Side-chain replacements in an antibody against a phage portal protein

The target was a phage portal protein from Burkholderiaceae.

Target sequence: MTAFAYIDIADVPTHLRETSAQRIDSLTGATLIAFEGCPLIGQSEPEKPQQIEFPFPRLQAIRWQLVEWLSYYGINFTVVF

Starting antibody Fv, numbered sequentially along each chain: VH: QVQLVQSGAEVKKPGSSVKVSCKASGGYFNVGRISWVRQAPGQGLEWMGWILPLYRTTNYAQKFQGRVIITADESSNTAYMELNSLKSEDTAVYYCAKWVWEPDPEGGKITFTLSQIWGQGTMVTVSS VL: DIVLTQTPLSLPVSLGDQASISCRSSQSLSASNLNIYFHWYLQKPGQSPKLLIYKTSNRASGVPDRFSGSGSGTDFTLKISRVEAEDLGVYFCSQYNILDGETFGAGTKLELK

A model of the two together, with the target as the first chain:
């Protein structure tokens, strides 16, 4: 299975949080979060609203674009394999 | 551990140009911006600009716009800063600095914490 | 442009003292529509600067916990709870703005009495 990257939403700059597009997935209850300039859609579960999960795919190009976005805004992250 | 090694000291005449190299060893070169900062003798730090190597986008300080060119070569893991039309006021130590991720592996997880490394500096002396 | 003003410019200490360095920004760094980050650096004699504190209060890797950063708006502070010999050098504050780049304070020299 693919790995996932996790961030704390408190580490995301306020501007990005305020301009994000959010939608609740009616089947799972998860919140889907699209941050400006971020290459991947994050999601959070209702019981853990502060934790944002991203796919962390093996395809290097997509993975490195996510990591660059995190670096640009100084957002620490944890990868779970 | 990522290290940045810069090219050697240079002595230049006014009106000429200098190109300083900054070679990264270790890590993934394309992720994390590379900044150029200079320090005149006995003075503070002055930011010149940065490059995002992944996208090759640059941002230059207004003072240096038109005189500075920052580039990156992924095949050699090297960034360059070229400063044109040199004046005696450009005498300084020139540094490159790079934001990098430090991995901390822990039981099936890896936590990545942002860090920054600096090159050793390159003295550029401009004298007639 | 943002100007950072450090005080004091020179801070004589004895080993074991507490030390406090202030940095004041000409504009608030807390506006919600700005991506502005505040950092502290240490430059020892003959060495490159090293990142000490990033994003106001986060210690860089390998930085001892006797260093702490705080602040918001226009006022930022670096504290050292017990100064050691390896802490001597020049401390710079900086701000980074995605649109305007980076600005540094003039530096504070931490030196023995």
């Amino acid at each position: 299975m693919t790995a996932f990257a996790y961030i704390d939403i408190a580490d995301v700059p306020t501007h990005l949080r305020e301009t994000s597009a959010q939608r609740i997935d009616s089947l799972t209850g998860a919140t889907l979060i699209a941050f400006e300039g971020c290459p991947l859609i994050g999601q959070s579960e209702p019981e853990k609203p502060q934790q944002i999960e991203f796919p962390f795919p093996r395809l290097q190009a997509i993975r490195w674009q996510l990591v660059e976005w995190l670096s640009y805004y100084g957002i620490n992250f944890t990868v779970v394999f | 551990q990522v290290q940045l090694v810069q090219s050697g000291a240079e002595v230049k005449k006014p009106g000429s140009s200098v190109k300083v190299s900054c070679k990264a060893s270790g890590g993934y070169f394309n992720v994390g911006r590379i900044s150029w900062v200079r320090q005149a003798p006995g003075q503070g730090l002055e930011w010149m600009g940065w490059i995002l190597p992944l996208y090759r986008t640059t941002n230059y300080a207004q003072k240096f716009q038109g005189r500075v060119i920052i580039t990156a070569d992924e095949s050699s893991n090297t960034a360059y800063m070229e400063l044109n039309s040199l004046k005696s006021e450009d005498t300084a130590v020139y540094y490159c600095a790079k934001w990098v991720w430090e991995p901390d592996p822990e039981g099936g997880k890896i936590t990545f914490t942002l860090s920054q490394i600096w090159g050793q500096g390159t003295m550029v002396t401009v004298s007639s | 442009d943002i100007v950072l003003t450090q005080t004091p410019l020179s801070l004589p200490v004895s080993l074991g003292d507490q030390a406090s360095i202030s940095c004041r920004s000409s504009q608030s760094l807390s506006a919600s529509n700005l991506n502005i980050y505040f950092h502290w650096y240490l430059q020892k004699p003959g060495q490159s600067p090293k990142l000490l504190i990033y994003k106001t209060s986060n210690r860089a890797s390998g930085v001892p916990d006797r260093f702490s950063g705080s602040g918001s708006g226009t006022d930022f502070t670096l504290k050292i709870s017990r100064v050691e010999a390896e802490d001597l050098g020049v401390y710079f504050c900086s701000q980074y703005n995605i649109l305007d780049g980076e600005t540094f304070g003039a530096g504070t020299k931490l030196e023995l009495k």

All structures and binding outcomes here were computed predictions, and none was checked by experiment.

The first candidate carried light-chain I98P and was predicted to bind more strongly than the starting antibody. Ile98, in CDR-L3, had rested against target Tyr72 and Tyr73, whereas proline made no consistent contact. Light-chain Ile36 gained a contact with target Pro13, but heavy-chain Leu52 left target Tyr72 and light-chain Tyr37 lost its hydrogen bond to the target Tyr73 backbone. These contacts did not readily explain the gain. The candidate became the current lead.

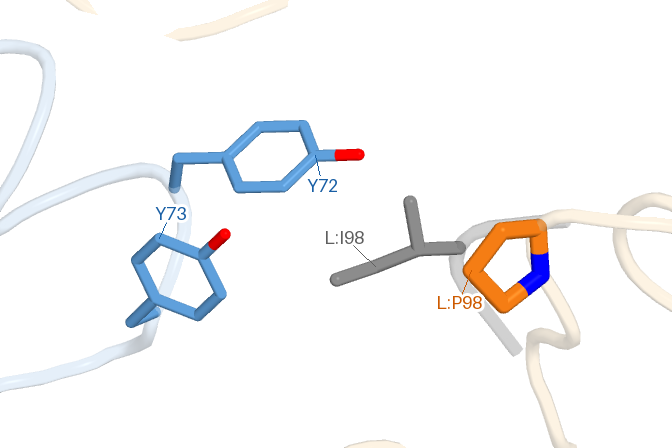
Light-chain I98P beside target Tyr72 and Tyr73, with the old side chain gray, the new one orange and target residues blue. In every panel, a dashed line is a polar contact in that particular model; only those that persist from model to model count as bonds in the text.

Heavy-chain L54M/G108R was beneficial for predicted binding. In CDR-H2, methionine covered the same target helix residues as leucine had: Trp64, Gln65 and Glu68. In CDR-H3, Gly108 had only grazed the end of the target chain, while arginine formed hydrogen bonds with target Phe81, including one between backbones. This may have extended the loop's pairing with the target strand, although neither replacement was tested alone. Both were carried forward.

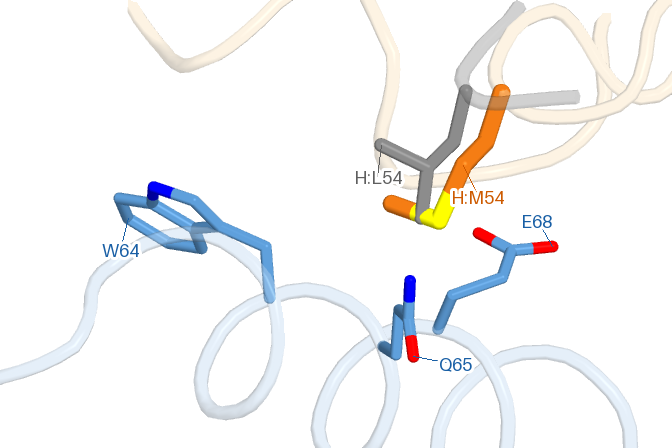
Heavy-chain L54M beside target Trp64, Gln65 and Glu68.

Heavy-chain V31T/L52T/I110P with light-chain S32R appeared to impair modelled binding severely, and the antibody could not be placed reliably. In the current lead, heavy-chain Val31 and Leu52 touched target Val67 and Tyr72, and light-chain Ser32 touched target His15. Heavy-chain Ile110 shared a backbone hydrogen bond with target Val79. Proline lacks an amide hydrogen and suits strand pairing poorly, making I110P a plausible but unproven cause. The set was dropped.

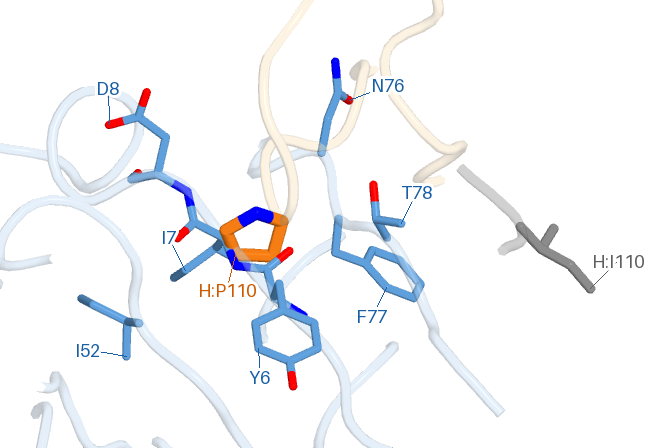
Heavy-chain I110P overlaid on the earlier pose, near target residues including Asn76, Phe77 and Thr78.

The candidate with heavy-chain K109V and light-chain A31D was predicted to bind much less strongly and was discarded. The long Lys109 side chain in CDR-H3 had spanned target Thr78 and Val80, while valine reached only Val80. Light-chain position 31 made no lasting contact before or after. Light-chain Ile36 also left target Pro13, although light-chain Tyr37 regained its bond to target Tyr73. Reduced coverage of the strand may have mattered, but the two effects could not be separated.

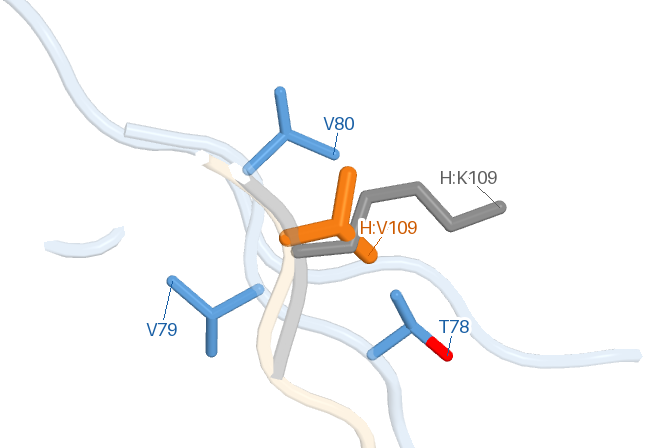
Heavy-chain K109V beside target Thr78, Val79 and Val80.

For computed binding, heavy-chain R33G was very harmful, so the current lead stayed. Arg33, in CDR-H1, had only brushed target Tyr72. Glycine lost that touch, and light-chain Ile36 lost target Pro13. Such small changes did not account for so large a drop. Arginine may have supported the surrounding loops, or glycine may have made the backbone too flexible.

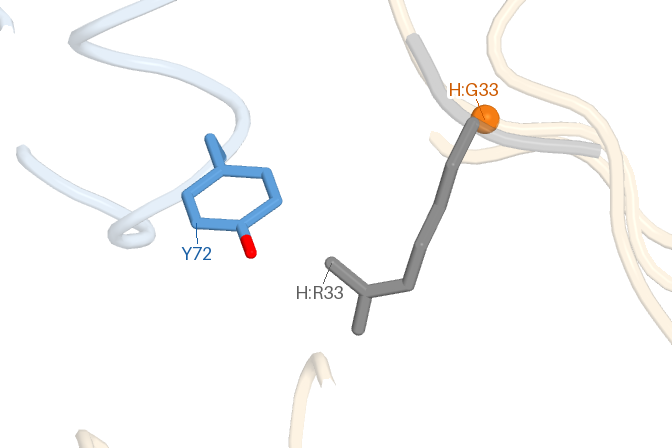
Heavy-chain R33G beside target Tyr72.

Heavy-chain Y28R/F112I appeared to weaken predicted binding greatly, leaving no trustworthy model of the complex. Tyr28 in CDR-H1 had lain against target Trp64. Phe112 in CDR-H3 had covered target Phe77 and Val79 while pairing with the Phe77 backbone. Each replacement removed an aromatic ring from a hydrophobic contact, so either could have contributed. Neither was kept.

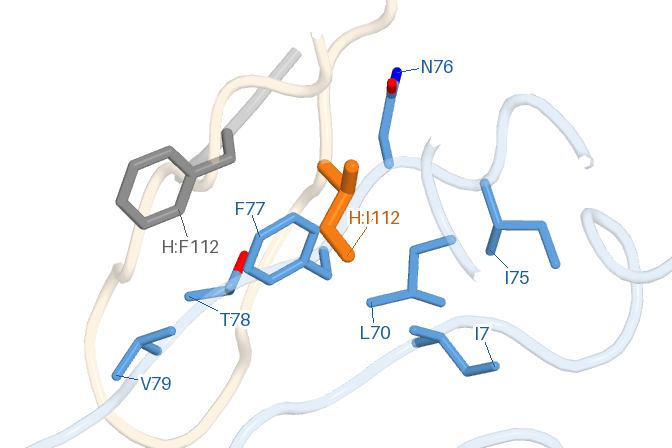
Heavy-chain F112I overlaid on the earlier pose, near target residues including Leu70, Phe77 and Val79.

The candidate combining heavy-chain G32D/F112Y/T113F with light-chain I36P was expected to bind far less strongly, and its position on the target was uncertain. The heavy-chain Gly32 backbone had bonded to target Glu68, so aspartate there may have brought like charges together. The other heavy-chain replacements added a hydroxyl near hydrophobic target Phe77 and Val79, and bulk beside target Asn76. The light-chain proline replaced a residue touching target Pro13. No single cause could be assigned, and all were discarded.

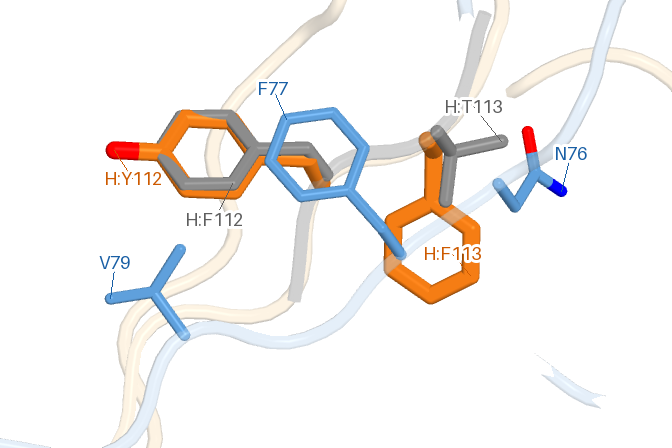
Heavy-chain F112Y/T113F overlaid on the earlier pose, beside target Asn76, Phe77 and Val79.

Light-chain N33E was inconsequential for predicted binding and was not adopted. Glutamate kept this CDR-L1 position against target His15 and added a hydrogen bond to it. A new polar bond can gain little when it merely replaces bonds to water, which may have been the case here.

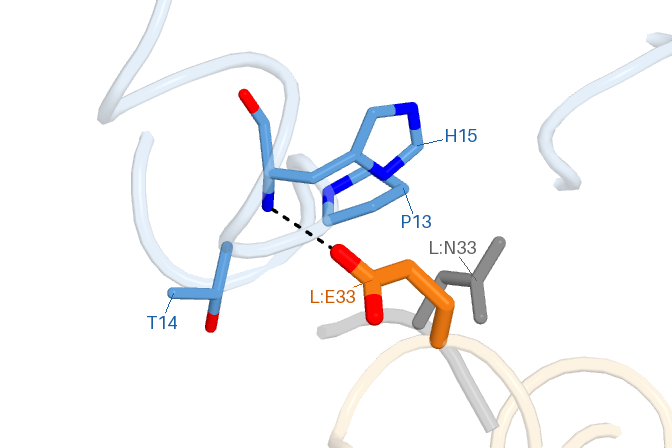
Light-chain N33E beside target Pro13, Thr14 and His15.

Heavy-chain W101Y with light-chain A31D/Y54N/L99P appeared to improve modelled binding. Tyrosine in CDR-H3 preserved tryptophan's packing against target Val67, Leu70, Ser71 and Phe77. It gave up packing against target Ile75 and Asn76 but formed hydrogen bonds to the backbone of Leu70, Ser71 and Ile75. A ring tipped with a hydroxyl plausibly suited this spot, where the end of a helix can leave backbone groups available.

In the light chain, Asp31 now bonded to the side chain and backbone of target Thr14, framework position 54 lost its bond to target Asn76, and Pro99 lightly touched target Tyr72. A31D had also been part of a losing candidate, where it made no such bonds. Credit belonged to the whole set, which entered the current lead.

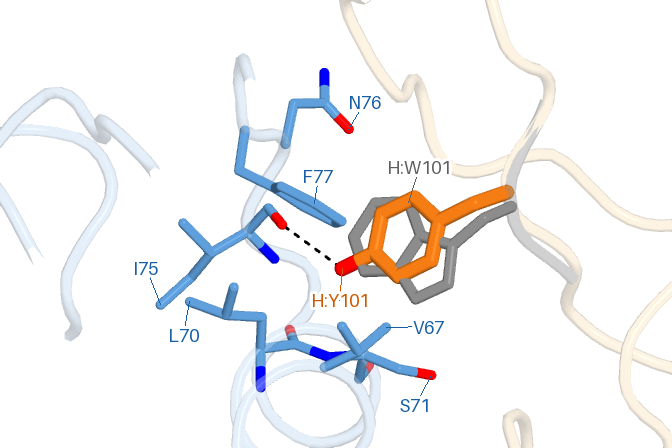
Heavy-chain W101Y among target Val67, Leu70, Ser71, Ile75, Asn76 and Phe77.

The light-chain S32G variant was predicted to bind about as strongly as the current lead. Serine in CDR-L1 had formed a hydrogen bond with target Thr14, which glycine scarcely reached. That bond therefore seemed dispensable, though serine was retained.

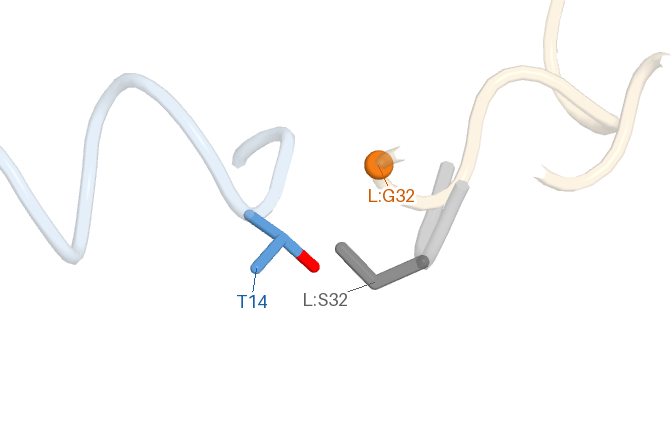
Light-chain S32G beside target Thr14, with the old antibody overlaid on the new pose.

Heavy-chain G32E/Y101F was very harmful to computed binding and was rejected. Phenylalanine kept the ring contacts at position 101 but, lacking a hydroxyl, lost the bonds to the target backbone. Glu32 lost glycine's backbone bond to target Glu68, which instead formed a salt bridge with heavy-chain Arg33. Heavy-chain Leu52 shifted from target Tyr72 to Glu68, and heavy-chain Leu114 left target Ser71. Both acidic replacements at position 32 had thus accompanied large losses, although neither was isolated.

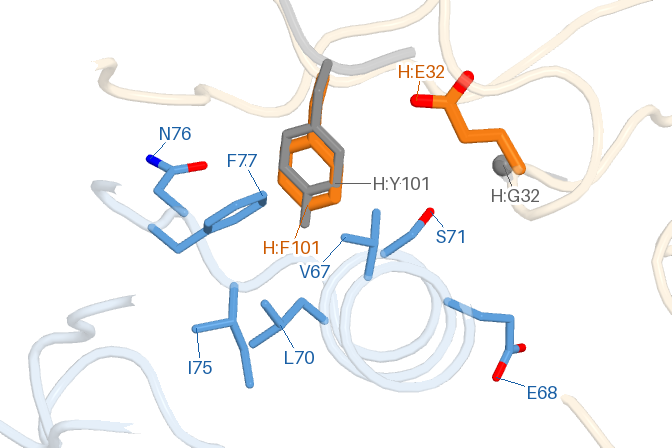
Heavy-chain G32E/Y101F near target residues including Glu68, Leu70, Ser71 and Ile75.

Heavy-chain R108G with light-chain D31S appeared to leave predicted binding about the same, and the current lead stood. Glycine gave up the backbone bond to target Phe81, and serine gave up the bonds to target Thr14. These contacts had arrived with improved candidates, yet losing them cost little, suggesting that they were not essential to those gains.

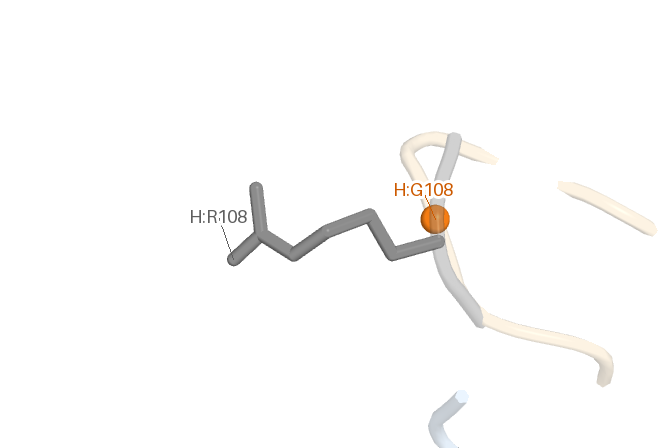
Heavy-chain R108G, with no target residue near enough to be drawn.

The heavy-chain L114T variant was expected to bind roughly as strongly and was not carried forward. The smaller threonine in CDR-H3 lost contact with target Ser71 but still touched Gly74 and kept its backbone bond to Asn76. That bond, which needs no particular side chain, may explain the tolerance.

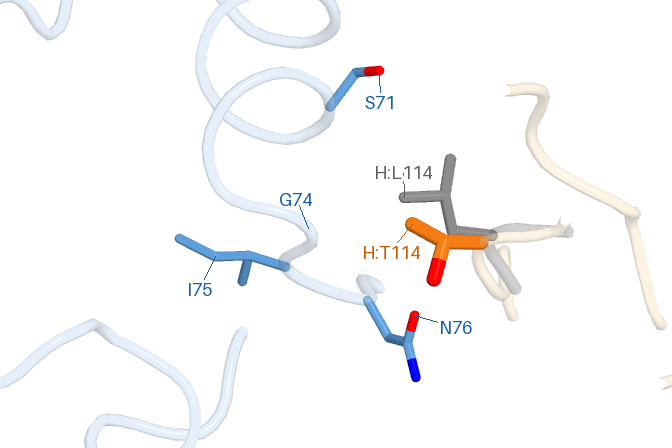
Heavy-chain L114T beside target Ser71, Gly74, Ile75 and Asn76.

For modelled binding, heavy-chain Y28W with light-chain N33M made little difference. Tryptophan kept the contact with target Trp64 and also reached Val67. Methionine exchanged asparagine's contact with target Pro13 for glancing ones with His15 and Glu18. Light-chain Tyr37 gained target Tyr73, while heavy-chain Tyr101 stopped packing against target Leu70. Gains and losses may have balanced, and the pair was set aside.

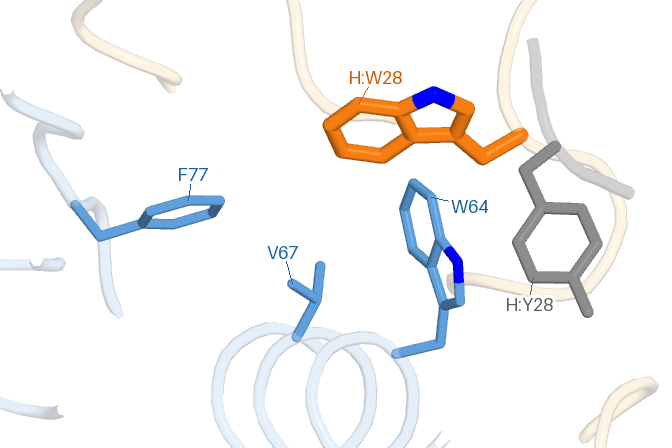
Heavy-chain Y28W beside target Trp64, Val67 and Phe77.

Heavy-chain Y101R appeared to impair predicted binding, so tyrosine stayed. Arginine still bonded to target Ser71 and the Ile75 backbone and touched Phe77, but it lost the packing against target Val67, Leu70 and Ser71 and the bond to Leu70. A flexible, charged side chain probably filled this largely hydrophobic site less well than a ring.

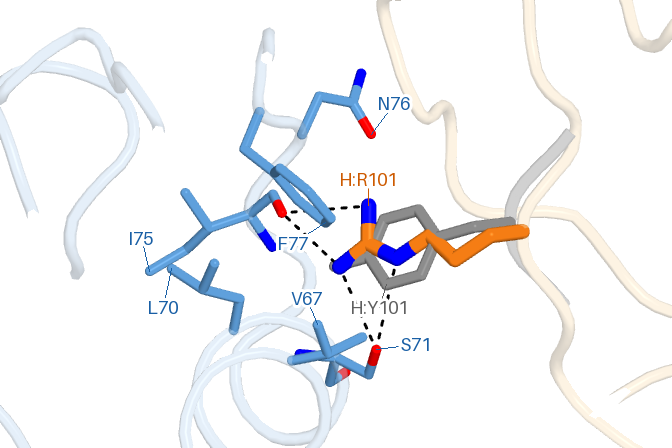
Heavy-chain Y101R among target Val67, Leu70, Ser71, Ile75, Asn76 and Phe77.

The candidate with heavy-chain L114Y and light-chain D31N was predicted to bind about as strongly and was not adopted. Tyrosine kept leucine's contacts and added a bond to the target Ser71 backbone, while asparagine lost the bonds to target Thr14. Nearby, heavy-chain Tyr101 gained packing against target Ile75, light-chain Tyr37 met target Tyr73, and heavy-chain Thr113 left target Asn76. Position 114 again seemed accommodating.

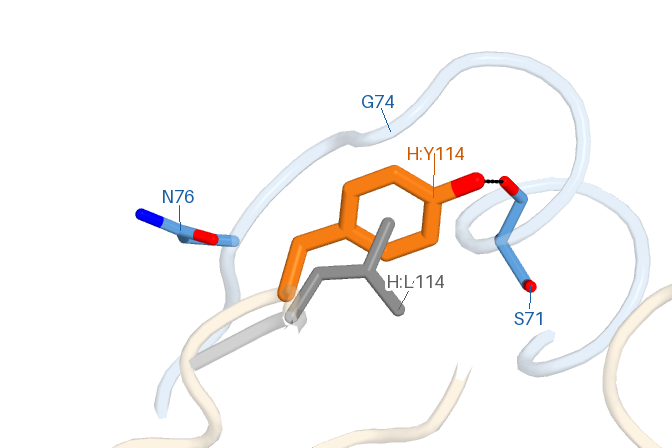
Heavy-chain L114Y beside target Ser71, Gly74 and Asn76.

The best design overall combined heavy-chain L54M/W101Y/G108R with light-chain A31D/Y54N/I98P/L99P. Its interface was modelled with confidence, and it was predicted to bind far more strongly than the starting antibody.

Final sequence: VH: QVQLVQSGAEVKKPGSSVKVSCKASGGYFNVGRISWVRQAPGQGLEWMGWILPMYRTTNYAQKFQGRVIITADESSNTAYMELNSLKSEDTAVYYCAKWVYEPDPEGRKITFTLSQIWGQGTMVTVSS VL: DIVLTQTPLSLPVSLGDQASISCRSSQSLSDSNLNIYFHWYLQKPGQSPKLLINKTSNRASGVPDRFSGSGSGTDFTLKISRVEAEDLGVYFCSQYNPPDGETFGAGTKLELK

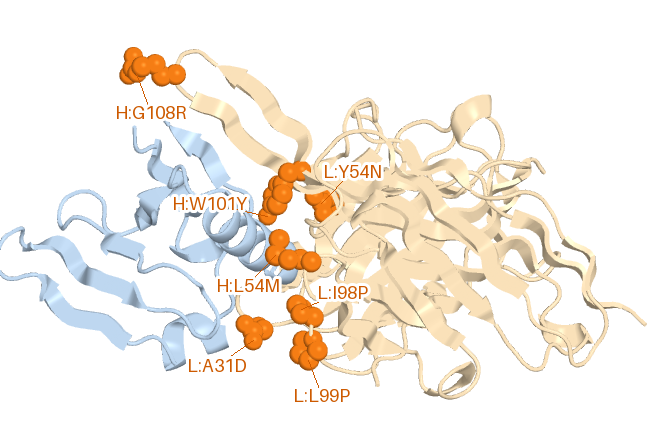
The final complex, with the target pale blue, the antibody pale orange and side chains that differ from the start as orange spheres.

Against this target, the predictions favored a heavy-chain CDR-H3 that paired with the terminal strand, joining the backbones of Ile110 and Phe112 to target Val79 and Phe77. They favored an aromatic residue over arginine at heavy-chain position 101, where the best design's tyrosine combined hydrophobic packing with bonds to the target backbone. Along the target helix, the favored designs had an aromatic ring at heavy-chain position 28 against Trp64, hydrophobic side chains at heavy-chain positions 31, 52 and 54, and heavy-chain Gly32 beside Glu68. Single replacements also supported light-chain Pro98 and heavy-chain Arg33, for reasons the contacts left unclear.

Heavy-chain positions 108 and 114 and light-chain positions 31 to 33 tolerated several changes, and extra hydrogen bonds there brought no clear predicted benefit. The clearest replacements to avoid were heavy-chain R33G and Y101R. Less certainly, because they came only in combinations, the predictions disfavored heavy chains with an acidic residue at position 32, valine at 109, proline at 110, or isoleucine or tyrosine in place of Phe112.